# A nanobody against a Marispirochaeta ferredoxin-type protein

The target is a 2Fe-2S ferredoxin-type domain-containing protein from Marispirochaeta aestuarii. The binding site combines short helical stretches with loops, and the binder is a 125-residue nanobody.

Target sequence: MARLTVQPENRSYPLSATVSLLNTLLRNSHPIQHKCGGKTQCGTCRIRILEGSRFLNPVGENELNRLGQENLAAGLRLACQTFAYGDVSIEIPKD

Starting nanobody: QVQLQESGGGLVQAGGSLRLSCAASGRTSSVNDMGWFRKAPGKEREFVAAIRWRGGSTYYADSVKGRFAFSRDNAKNTVYLQMNSLKPEDTAVYYCVAIRYKYDYGDDSKAYFYWGQGTQVTVSS

Predicted structure:
Amino acid sequence: MARLTVQPENRSYPLSATVSLLNTLLRNSHPIQHKCGGKTQCGTCRIRILEGSRFLNPVGENELNRLGQENLAAGLRLACQTFAYGDVSIEIPKD
Amino acid sequence: QVQLQESGGGLVQAGGSLRLSCAASGRTSSVNDMGWFRKAPGKEREFVAAIRWRGGSTYYADSVKGRFAFSRDNAKNTVYLQMNSLKPEDTAVYYCVAIRYKYDYGDDSKAYFYWGQGTQVTVSS
């Protein structure tokens, strides 16, 4: 079973490849901002990928537009737009 | 939709090699990744290897890295998994998968997995 690990808390959750990282966090009551309910409009569900980037879906156009190339290069993704079919470790940035 | 047909499984001695093939048909232009997963008895299905369709980058589970090689036929619609230095722990049904992501932002983005029927690989010691 693939797992989503959140640092620095070192909390680990089961991860289904067809469920977004946002919904995985929400289903496990892990706090994360998501003002628009995961629809990409607000860009508040930001996460930073620490490990497992090879398992992620490609960045879509809306995610690129919301985050920009610099944030993507820094490892940021929108949790509502991110899926993984292997183990992933993330952190939730404060800003 | 995408249809996948695996072949190349079989029985092999430990240390041996097999080459799996997966032929894709249907709406293959929308596929983002092709991959192999495996299911052993008493275990959950696990990722083995994938190829990112655009660009051709390959990715491997740590347990198979250096032993398995994923490739694509540029004549199209067929991917291969060369499995070398096989171990009894590699015994599983191997499934080819095509993965398509739909990036709708009006509702939820979605991930679609299209699975083949599977091919049995048995590695005897």

Both chains are numbered sequentially, without an antibody numbering scheme. Every structure and effect described here comes from computational prediction, with nothing measured. Each trial mutates the template, the best design so far, and is compared with it.

## CDR2 and the middle of CDR3

Could Y59R, Y101S and D107V cost the binder some of its grip on the target? Yes, the predicted grip loosens drastically, and no reliable complex emerges. In the template, CDR2's Tyr59 rests against the target's Arg54, while CDR3's Tyr101 covers the target's Asn57, Pro58 and Phe83. The binder's Asp107 only grazes the target. Arginine at 59 may repel Arg54, and serine cannot cover what a ring does, but these effects cannot be separated.

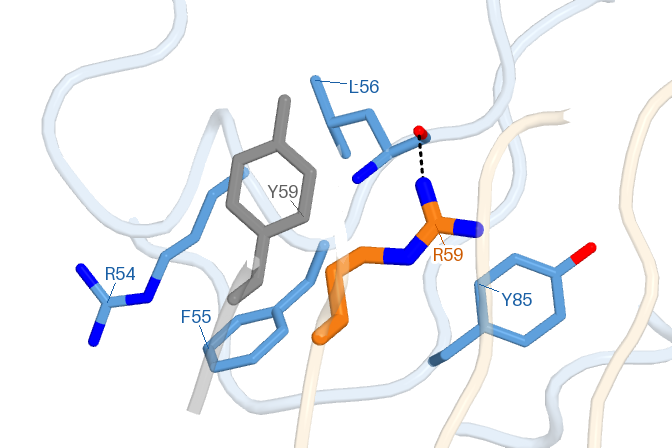
Y59R is shown near the target's Arg54, Phe55, Leu56 and Tyr85, with the old side chain gray, the new one orange and target residues blue. These views use one predicted model apiece and draw its polar contacts as dashes; the description keeps to bonds found in a majority of the models.

Should Y59F, Y105S and D108Q go into the affinity-maturation round? Yes, they are predicted to boost binding, and this variant becomes the template. The binder's Phe59 still lies against the target's Arg54, so that contact needs no hydroxyl. In CDR3, Ser105 gives up the tyrosine's contact with the target's Asn62, and Gln108 brushes the target's Gly37 and Gly38, where aspartate had no lasting partner. No single mutation can take the credit.

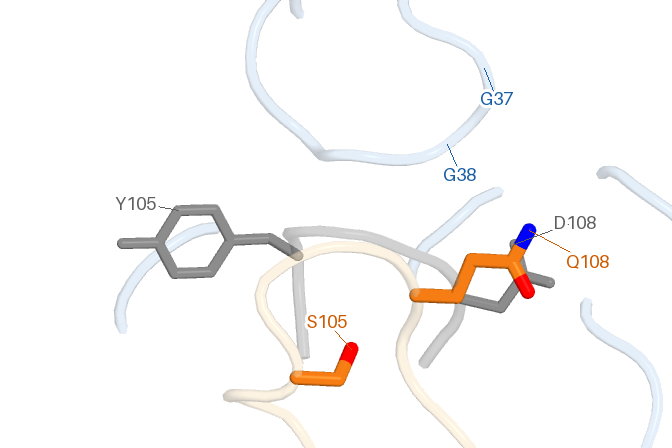
Y105S and D108Q are shown with the target's Gly37 and Gly38, the old binder overlaid on the new pose.

Does D104Y leave binding intact? No, it impairs modelled binding. Asp104 in CDR3 only skims the target's Asn62, whereas Tyr104 hydrogen-bonds through its backbone to the target's Gln81. The binder's Asp107 gains a backbone bond with the target's Gly38, but its Phe113 loses contact with the target's Tyr85. The loop seems to rearrange at a net cost.

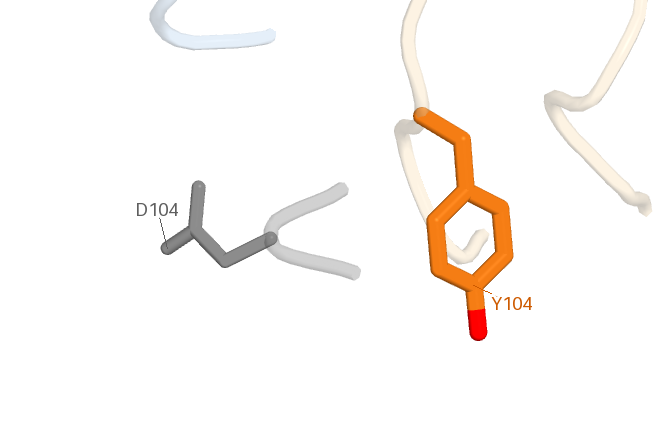
D104Y is shown with the old binder overlaid on the new pose and no target residue near enough to draw.

Could F59Y and A111Q weaken the binder's hold? Yes, the predicted hold weakens severely, leaving no dependable pose. The binder's Phe59 touches the target's Arg54, and CDR3's Ala111 sits against the target's Phe83. The starting design accommodates Tyr59, so suspicion falls on glutamine crowding a space suited to a methyl group, though it is not tested alone.

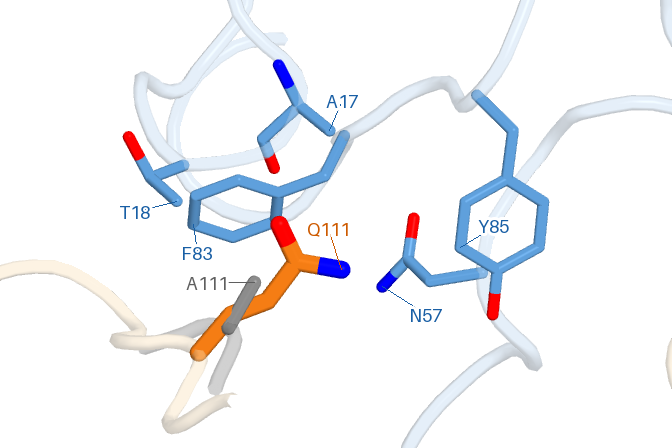
A111Q is shown with the target's Ala17, Thr18, Asn57, Phe83 and Tyr85.

Should D104Y and S109N be taken forward together? Yes, the pair improves predicted binding and gives the next template. CDR3's Asn109 retains serine's hydrogen bond to the target's Gln81 and its contact with Phe83, while the backbone of the binder's Tyr104 now bonds to the target's Asn62. The binder's Phe59 extends onto the target's Phe55 and Tyr85, and its Tyr103 settles against Pro58. Since D104Y alone is unfavorable, S109N makes the difference in this background, perhaps because its longer amide lets the loop seat better.

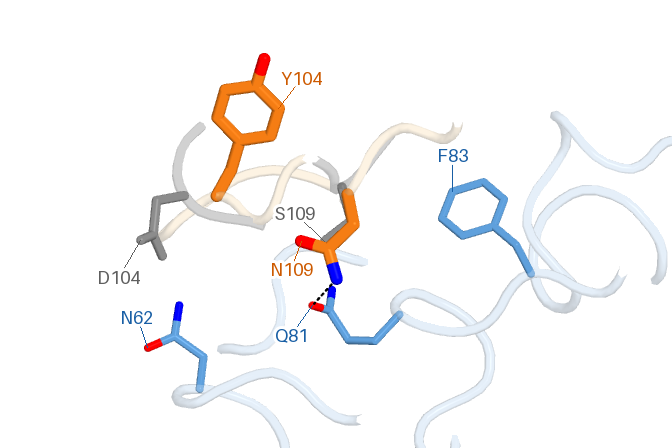
S109N and D104Y are shown with the target's Asn62, Gln81 and Phe83.

## Around the target's Tyr85

Do D33M, R52M and G106D leave binding intact? No, predicted binding suffers badly, and the binder cannot be placed with confidence. CDR1's Asp33 hydrogen-bonds to the target's Tyr85, and CDR2's Arg52 bonds to the backbone of the target's Leu56 while lying against Pro58. Methionine is a poor substitute for either polar group. Replacing Gly106, which grazes the target's Lys39 and Gln41, may also restrict CDR3.

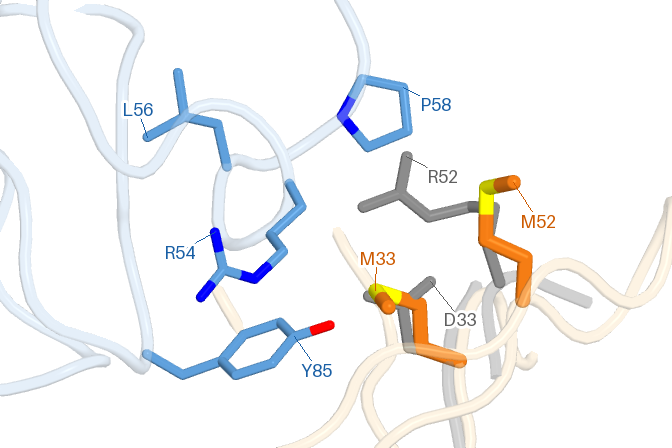
R52M and D33M are shown with the target's Arg54, Leu56, Pro58 and Tyr85, the variant overlaid on the earlier pose.

Could D33M, R52N and F59Y cost the binder some grip? Yes, the modelled loss is large, again without a trustworthy complex. The binder's Asn52 can donate hydrogen bonds but may be too short to reach the target's Leu56. Met33 again removes the carboxylate that pairs with the target's Tyr85, and Tyr59 adds a hydroxyl to a ring touching the target's Arg54, Phe55 and Tyr85. Any of them could contribute.

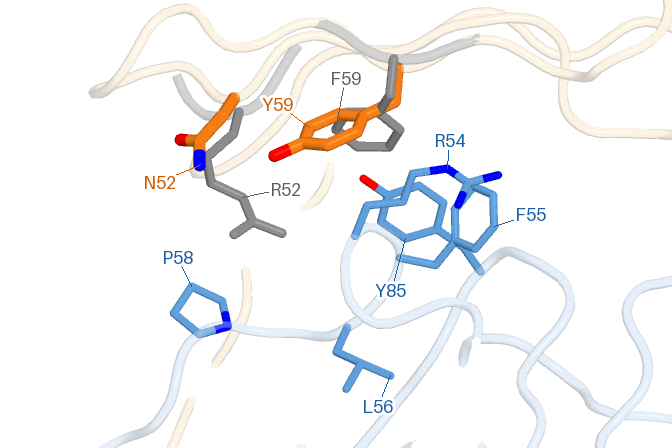
F59Y and R52N are shown with the target's Arg54, Phe55, Leu56, Pro58 and Tyr85, the variant overlaid on the earlier pose.

Do I99S, Q108S and F113Y belong in the maturation round? No, they are expected to undermine binding severely, and no credible pose remains. In the template's CDR3, Ile99 presses on the target's Tyr85, Gln108 bonds to Asn23 and touches Gly38, and Phe113 covers Ala17, Thr18 and Tyr85. The serines plausibly sacrifice nonpolar surface and reach, while tyrosine enlarges an already bulky residue.

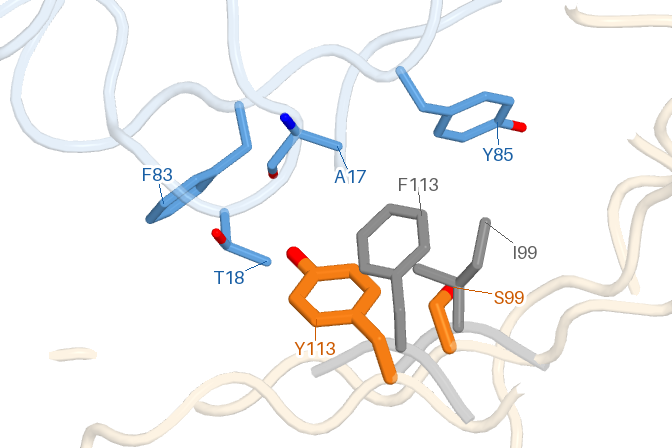
F113Y and I99S are shown with the target's Ala17, Thr18, Phe83 and Tyr85, the variant overlaid on the earlier pose.

Does binding survive F59E unharmed? No, it declines in the prediction. The binder's Glu59 still touches the target's Arg54 but forms no salt bridge, and the ring's contacts with Phe55 and Tyr85 disappear. The binder's Asp33 also loses Tyr85, although its Asn109 gains packing against Gln81. An opposite charge beside Arg54 apparently cannot replace the aromatic surface.

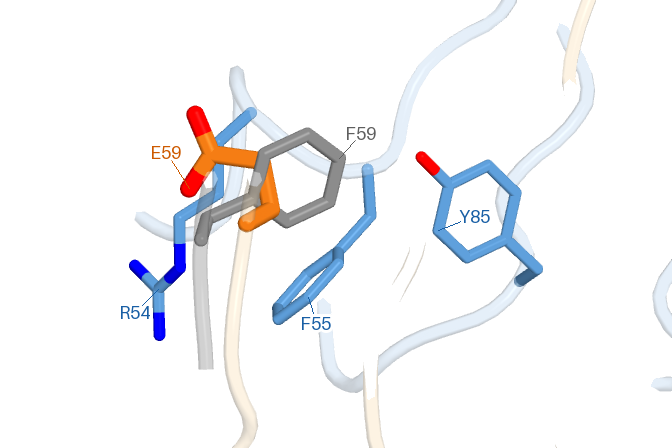
F59E is shown with the target's Arg54, Phe55 and Tyr85.

Could Y101L, Q108H and A111S loosen the grip? Yes, the computed grip loosens greatly, with no convincing placement. The binder's Leu101 lacks the flat ring that spans the target's Asn57, Pro58 and Phe83. His108 may not reproduce glutamine's bond to the target's Asn23, and Ser111 brings a polar group to the target's Phe83. Their shares of the loss are unknown.

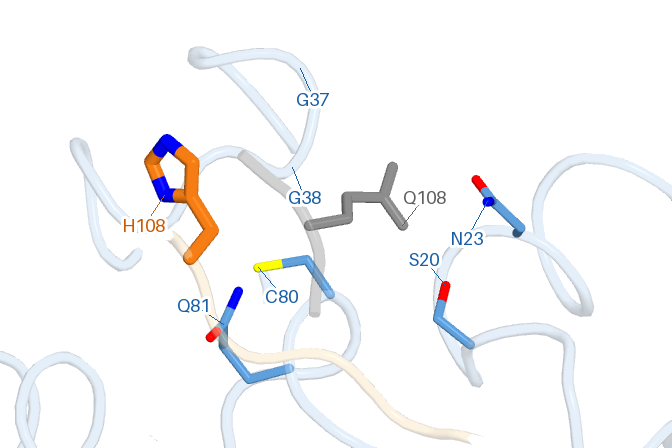
Q108H is shown with the target's Ser20, Asn23, Gly37, Gly38, Cys80 and Gln81, the variant overlaid on the earlier pose.

Should F113V go into the maturation round? Yes, it strengthens predicted binding and joins the template. The binder's Val113 keeps contact with the target's Ala17 and Thr18 but no longer reaches Tyr85, and its Phe59 leaves Phe55. In exchange, framework Arg45 forms a backbone bond with the target's Met1, the backbone of the binder's Asp107 bonds to Gln81, and its Gln108 meets Cys80. The smaller side chain may let the whole nanobody settle more comfortably.

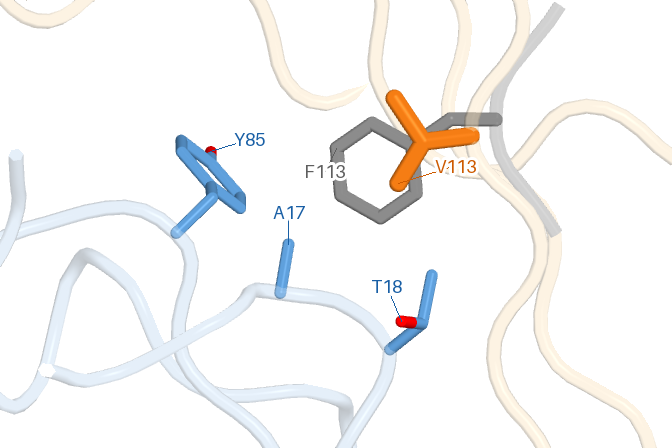
F113V is shown with the target's Ala17, Thr18 and Tyr85.

## CDR3 beside the target's Thr18

Does K110M leave binding intact? No, modelled binding drops sharply. The binder's Lys110 only skims the target's Phe83, and methionine makes similarly faint contacts with Thr18, Arg27 and Phe83. The pose moves, however. The binder's Phe59 regains the target's Phe55, but framework Phe47 loses it, and framework Glu44 and Arg45 lose their bonds to the target's Met1. That displacement may explain the cost better than any local contact.

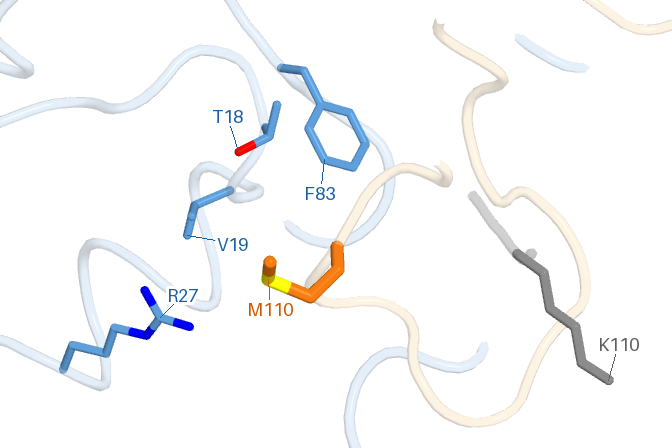
K110M is shown with the target's Thr18, Val19, Arg27 and Phe83, the old binder overlaid on the new pose.

Could Y112D cost the binder some of its hold? Yes, the predicted cost is heavy. The binder's Tyr112 merely brushes the target's Thr18, and aspartate finds no stable partner. The pose shifts and the same framework contacts are lost. The binder's Phe59 picks up the target's Phe55 and its Tyr101 bonds to Tyr85, but its Lys110 approaches the like-charged target Arg27. Tyr112 may matter mainly by supporting CDR3's shape.

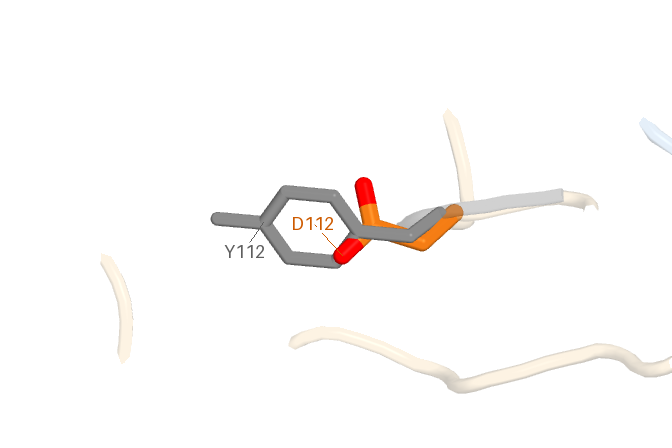
Y112D is shown with the old binder overlaid on the new pose and no target residue within drawing distance.

## The target's Pro58 and Gln81 patches

Should F59L and Y101F be carried forward? No, together they reduce predicted binding. The binder's Leu59 keeps the target's Arg54 and adds Phe55, while its Phe101 keeps Asn57 and Pro58 but loses Phe83. Tyrosine's hydroxyl may help position the ring across that patch, although leucine could share the responsibility.

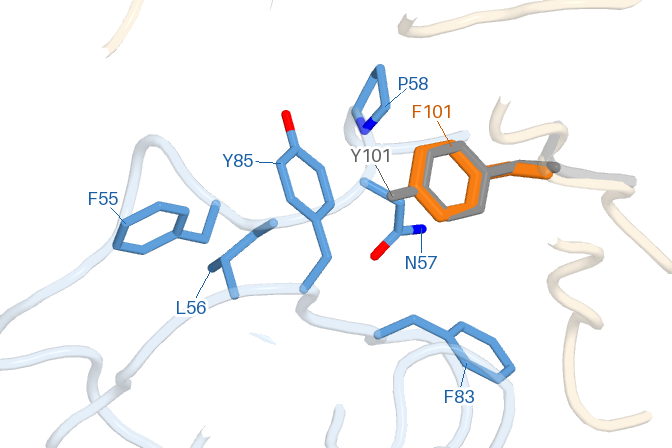
Y101F is shown with the target's Phe55, Leu56, Asn57, Pro58, Phe83 and Tyr85.

Do Y101L and G106E preserve binding? No, they greatly impair it in the model, which finds no reliable arrangement. Leucine again removes the binder's ring from the target's Asn57, Pro58 and Phe83. The binder's Gly106 lies lightly against the target's Lys39 and Thr40, and glutamate there adds bulk and limits backbone freedom. Either mutation could disrupt CDR3.

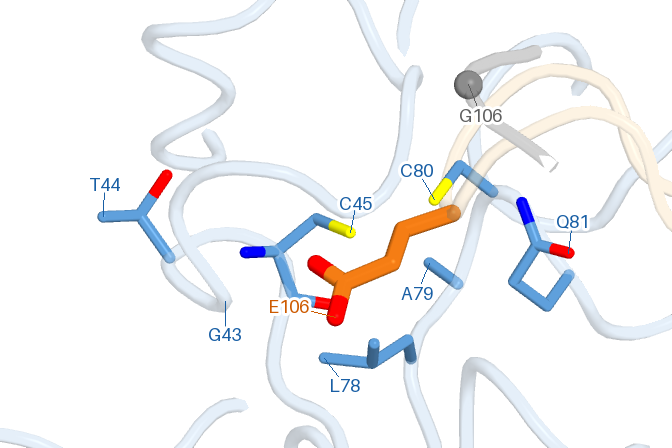
G106E is shown with the target's Gly43, Thr44, Cys45, Leu78, Ala79, Cys80 and Gln81, the variant overlaid on the earlier pose.

Could D33N and N109D weaken the grip? Yes, the expected grip weakens dramatically, and the pose becomes uncertain. Both swaps preserve size but alter charge and hydrogen bonding. The binder's Asn33 should be a weaker acceptor for the target's Tyr85. Its Asn109 bonds to both the backbone and side chain of the target's Gln81, and aspartate lacks the amide's donor group.

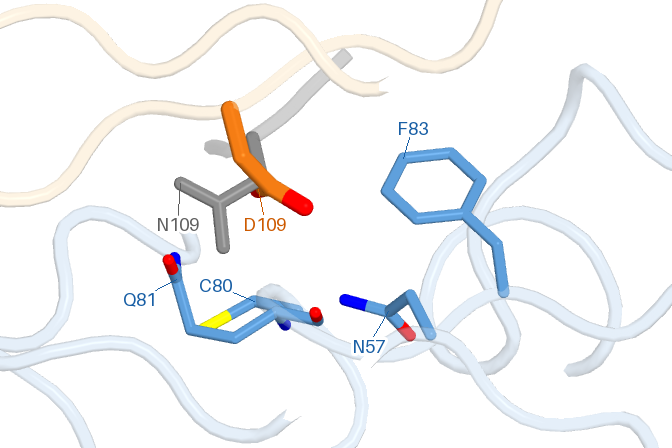
N109D is shown with the target's Asn57, Cys80, Gln81 and Phe83, the variant overlaid on the earlier pose.

Does N109Y merit a place in the maturation round? No, it is predicted to undermine binding substantially. The binder's Tyr109 lies against the target's Gln81 and Phe83 but forfeits asparagine's hydrogen bonds. The framework also loses its contacts with the target's Met1 and Phe55. This position appears to suit a compact hydrogen-bond donor, as both serine and asparagine are.

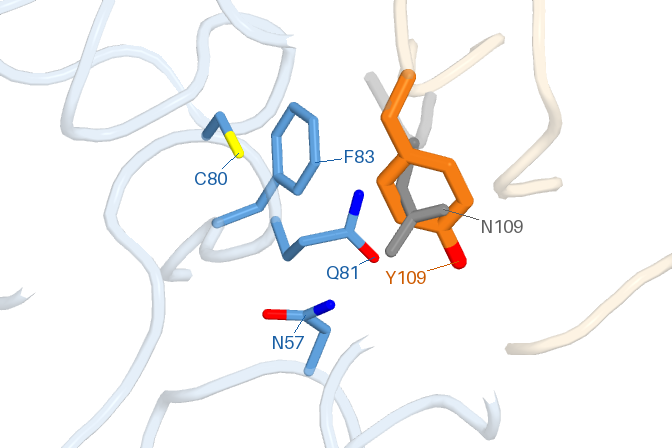
N109Y is shown with the target's Asn57, Cys80, Gln81 and Phe83.

## The edge near the target's Asn23

Do Y104N, D107Y and K110V leave binding intact? No, computed binding falls steeply. The binder's positions 104 and 107 lose their backbone bonds to the target's Asn62 and Gln81, respectively. Tyr107 only grazes the target's Gly37 and Gly38, as Val110 does Thr18 and Phe83. The binder's unchanged Gln108 also loses the target's Ser20, Asn23 and Cys80, suggesting that the loop as a whole is displaced.

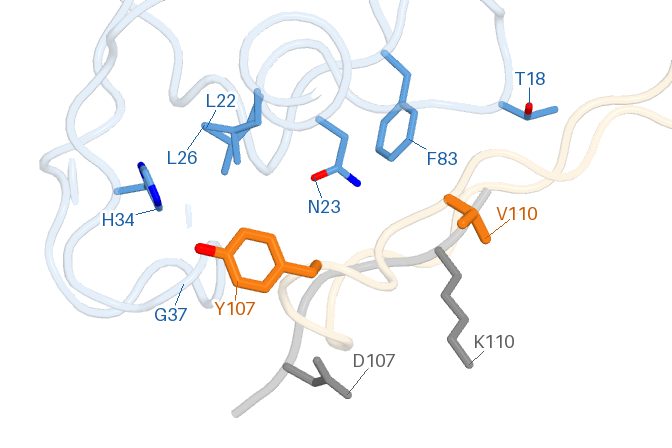
D107Y and K110V are shown with the target's Thr18, Leu22, Asn23, Leu26, His34, Gly37 and Phe83, the old binder overlaid on the new pose.

Could K110D cost the binder some of its grip? Yes, the predicted grip loosens. Where lysine barely meets the target's Phe83, the binder's Asp110 touches Val19, hydrogen-bonds to Asn23 and the Ser20 backbone, and forms a salt bridge with Arg27. The binder's Phe59, Tyr101 and Tyr103 gain contacts too. Yet the pose shifts and the framework again loses the target's Met1 and Phe55, which seems to outweigh these gains.

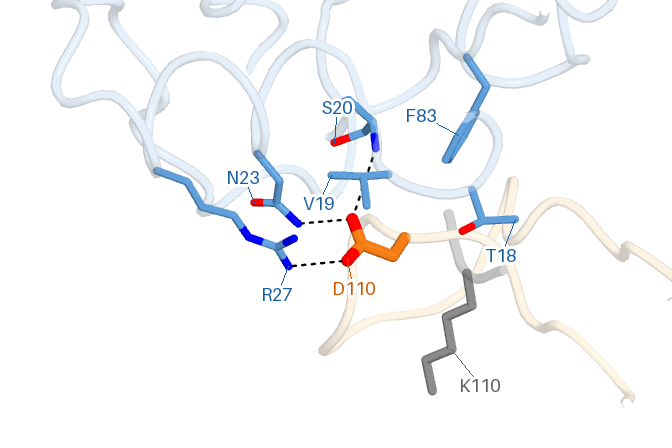
K110D is shown with the target's Thr18, Val19, Ser20, Asn23, Arg27 and Phe83, the old binder overlaid on the new pose.

## What this target wants from a binder

The best design is the template produced by F113V, which also carries Y59F, D104Y, Y105S, D108Q and S109N. Its interface is modelled with confidence, and its predicted binding is far better than the starting nanobody's.

Final nanobody: QVQLQESGGGLVQAGGSLRLSCAASGRTSSVNDMGWFRKAPGKEREFVAAIRWRGGSTFYADSVKGRFAFSRDNAKNTVYLQMNSLKPEDTAVYYCVAIRYKYYSGDQNKAYVYWGQGTQVTVSS

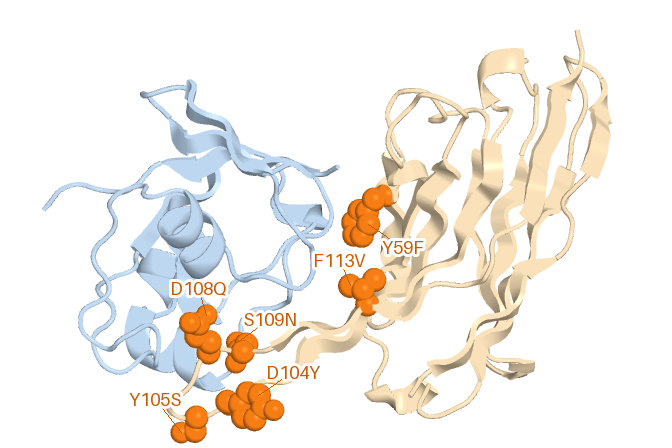
The final complex is shown with the target pale blue, the binder pale orange and side chains that differ from the start as orange spheres.

The predictions favor surrounding the target's Tyr85 with a hydrogen-bond acceptor, the binder's Asp33, and the nonpolar Phe47, Ala50 and Ile99. Along the target's Arg54 to Gly60, they favor a ring at binder position 59, the long donor Arg52, and tyrosines at 101 and 103. Binder amides at 108 and 109 suit the target's Ser20, Asn23 and Gln81, while compact Ala111 and Val113 fit against its Phe83, Ala17 and Thr18. Several of these preferences rest on combined mutations or contacts alone and remain tentative.

The predictions disfavor charge at binder position 59, a bulky ring at 109, Tyr104 without Asn109, and the tested replacements of Lys110 and Tyr112, even though those two scarcely touch the target. Above all, they favor preserving the pose in which framework Glu44 and Arg45 bond to the target's Met1 and Phe47 rests on its Phe55, since every variant that trades those contacts for new ones is predicted to bind less well.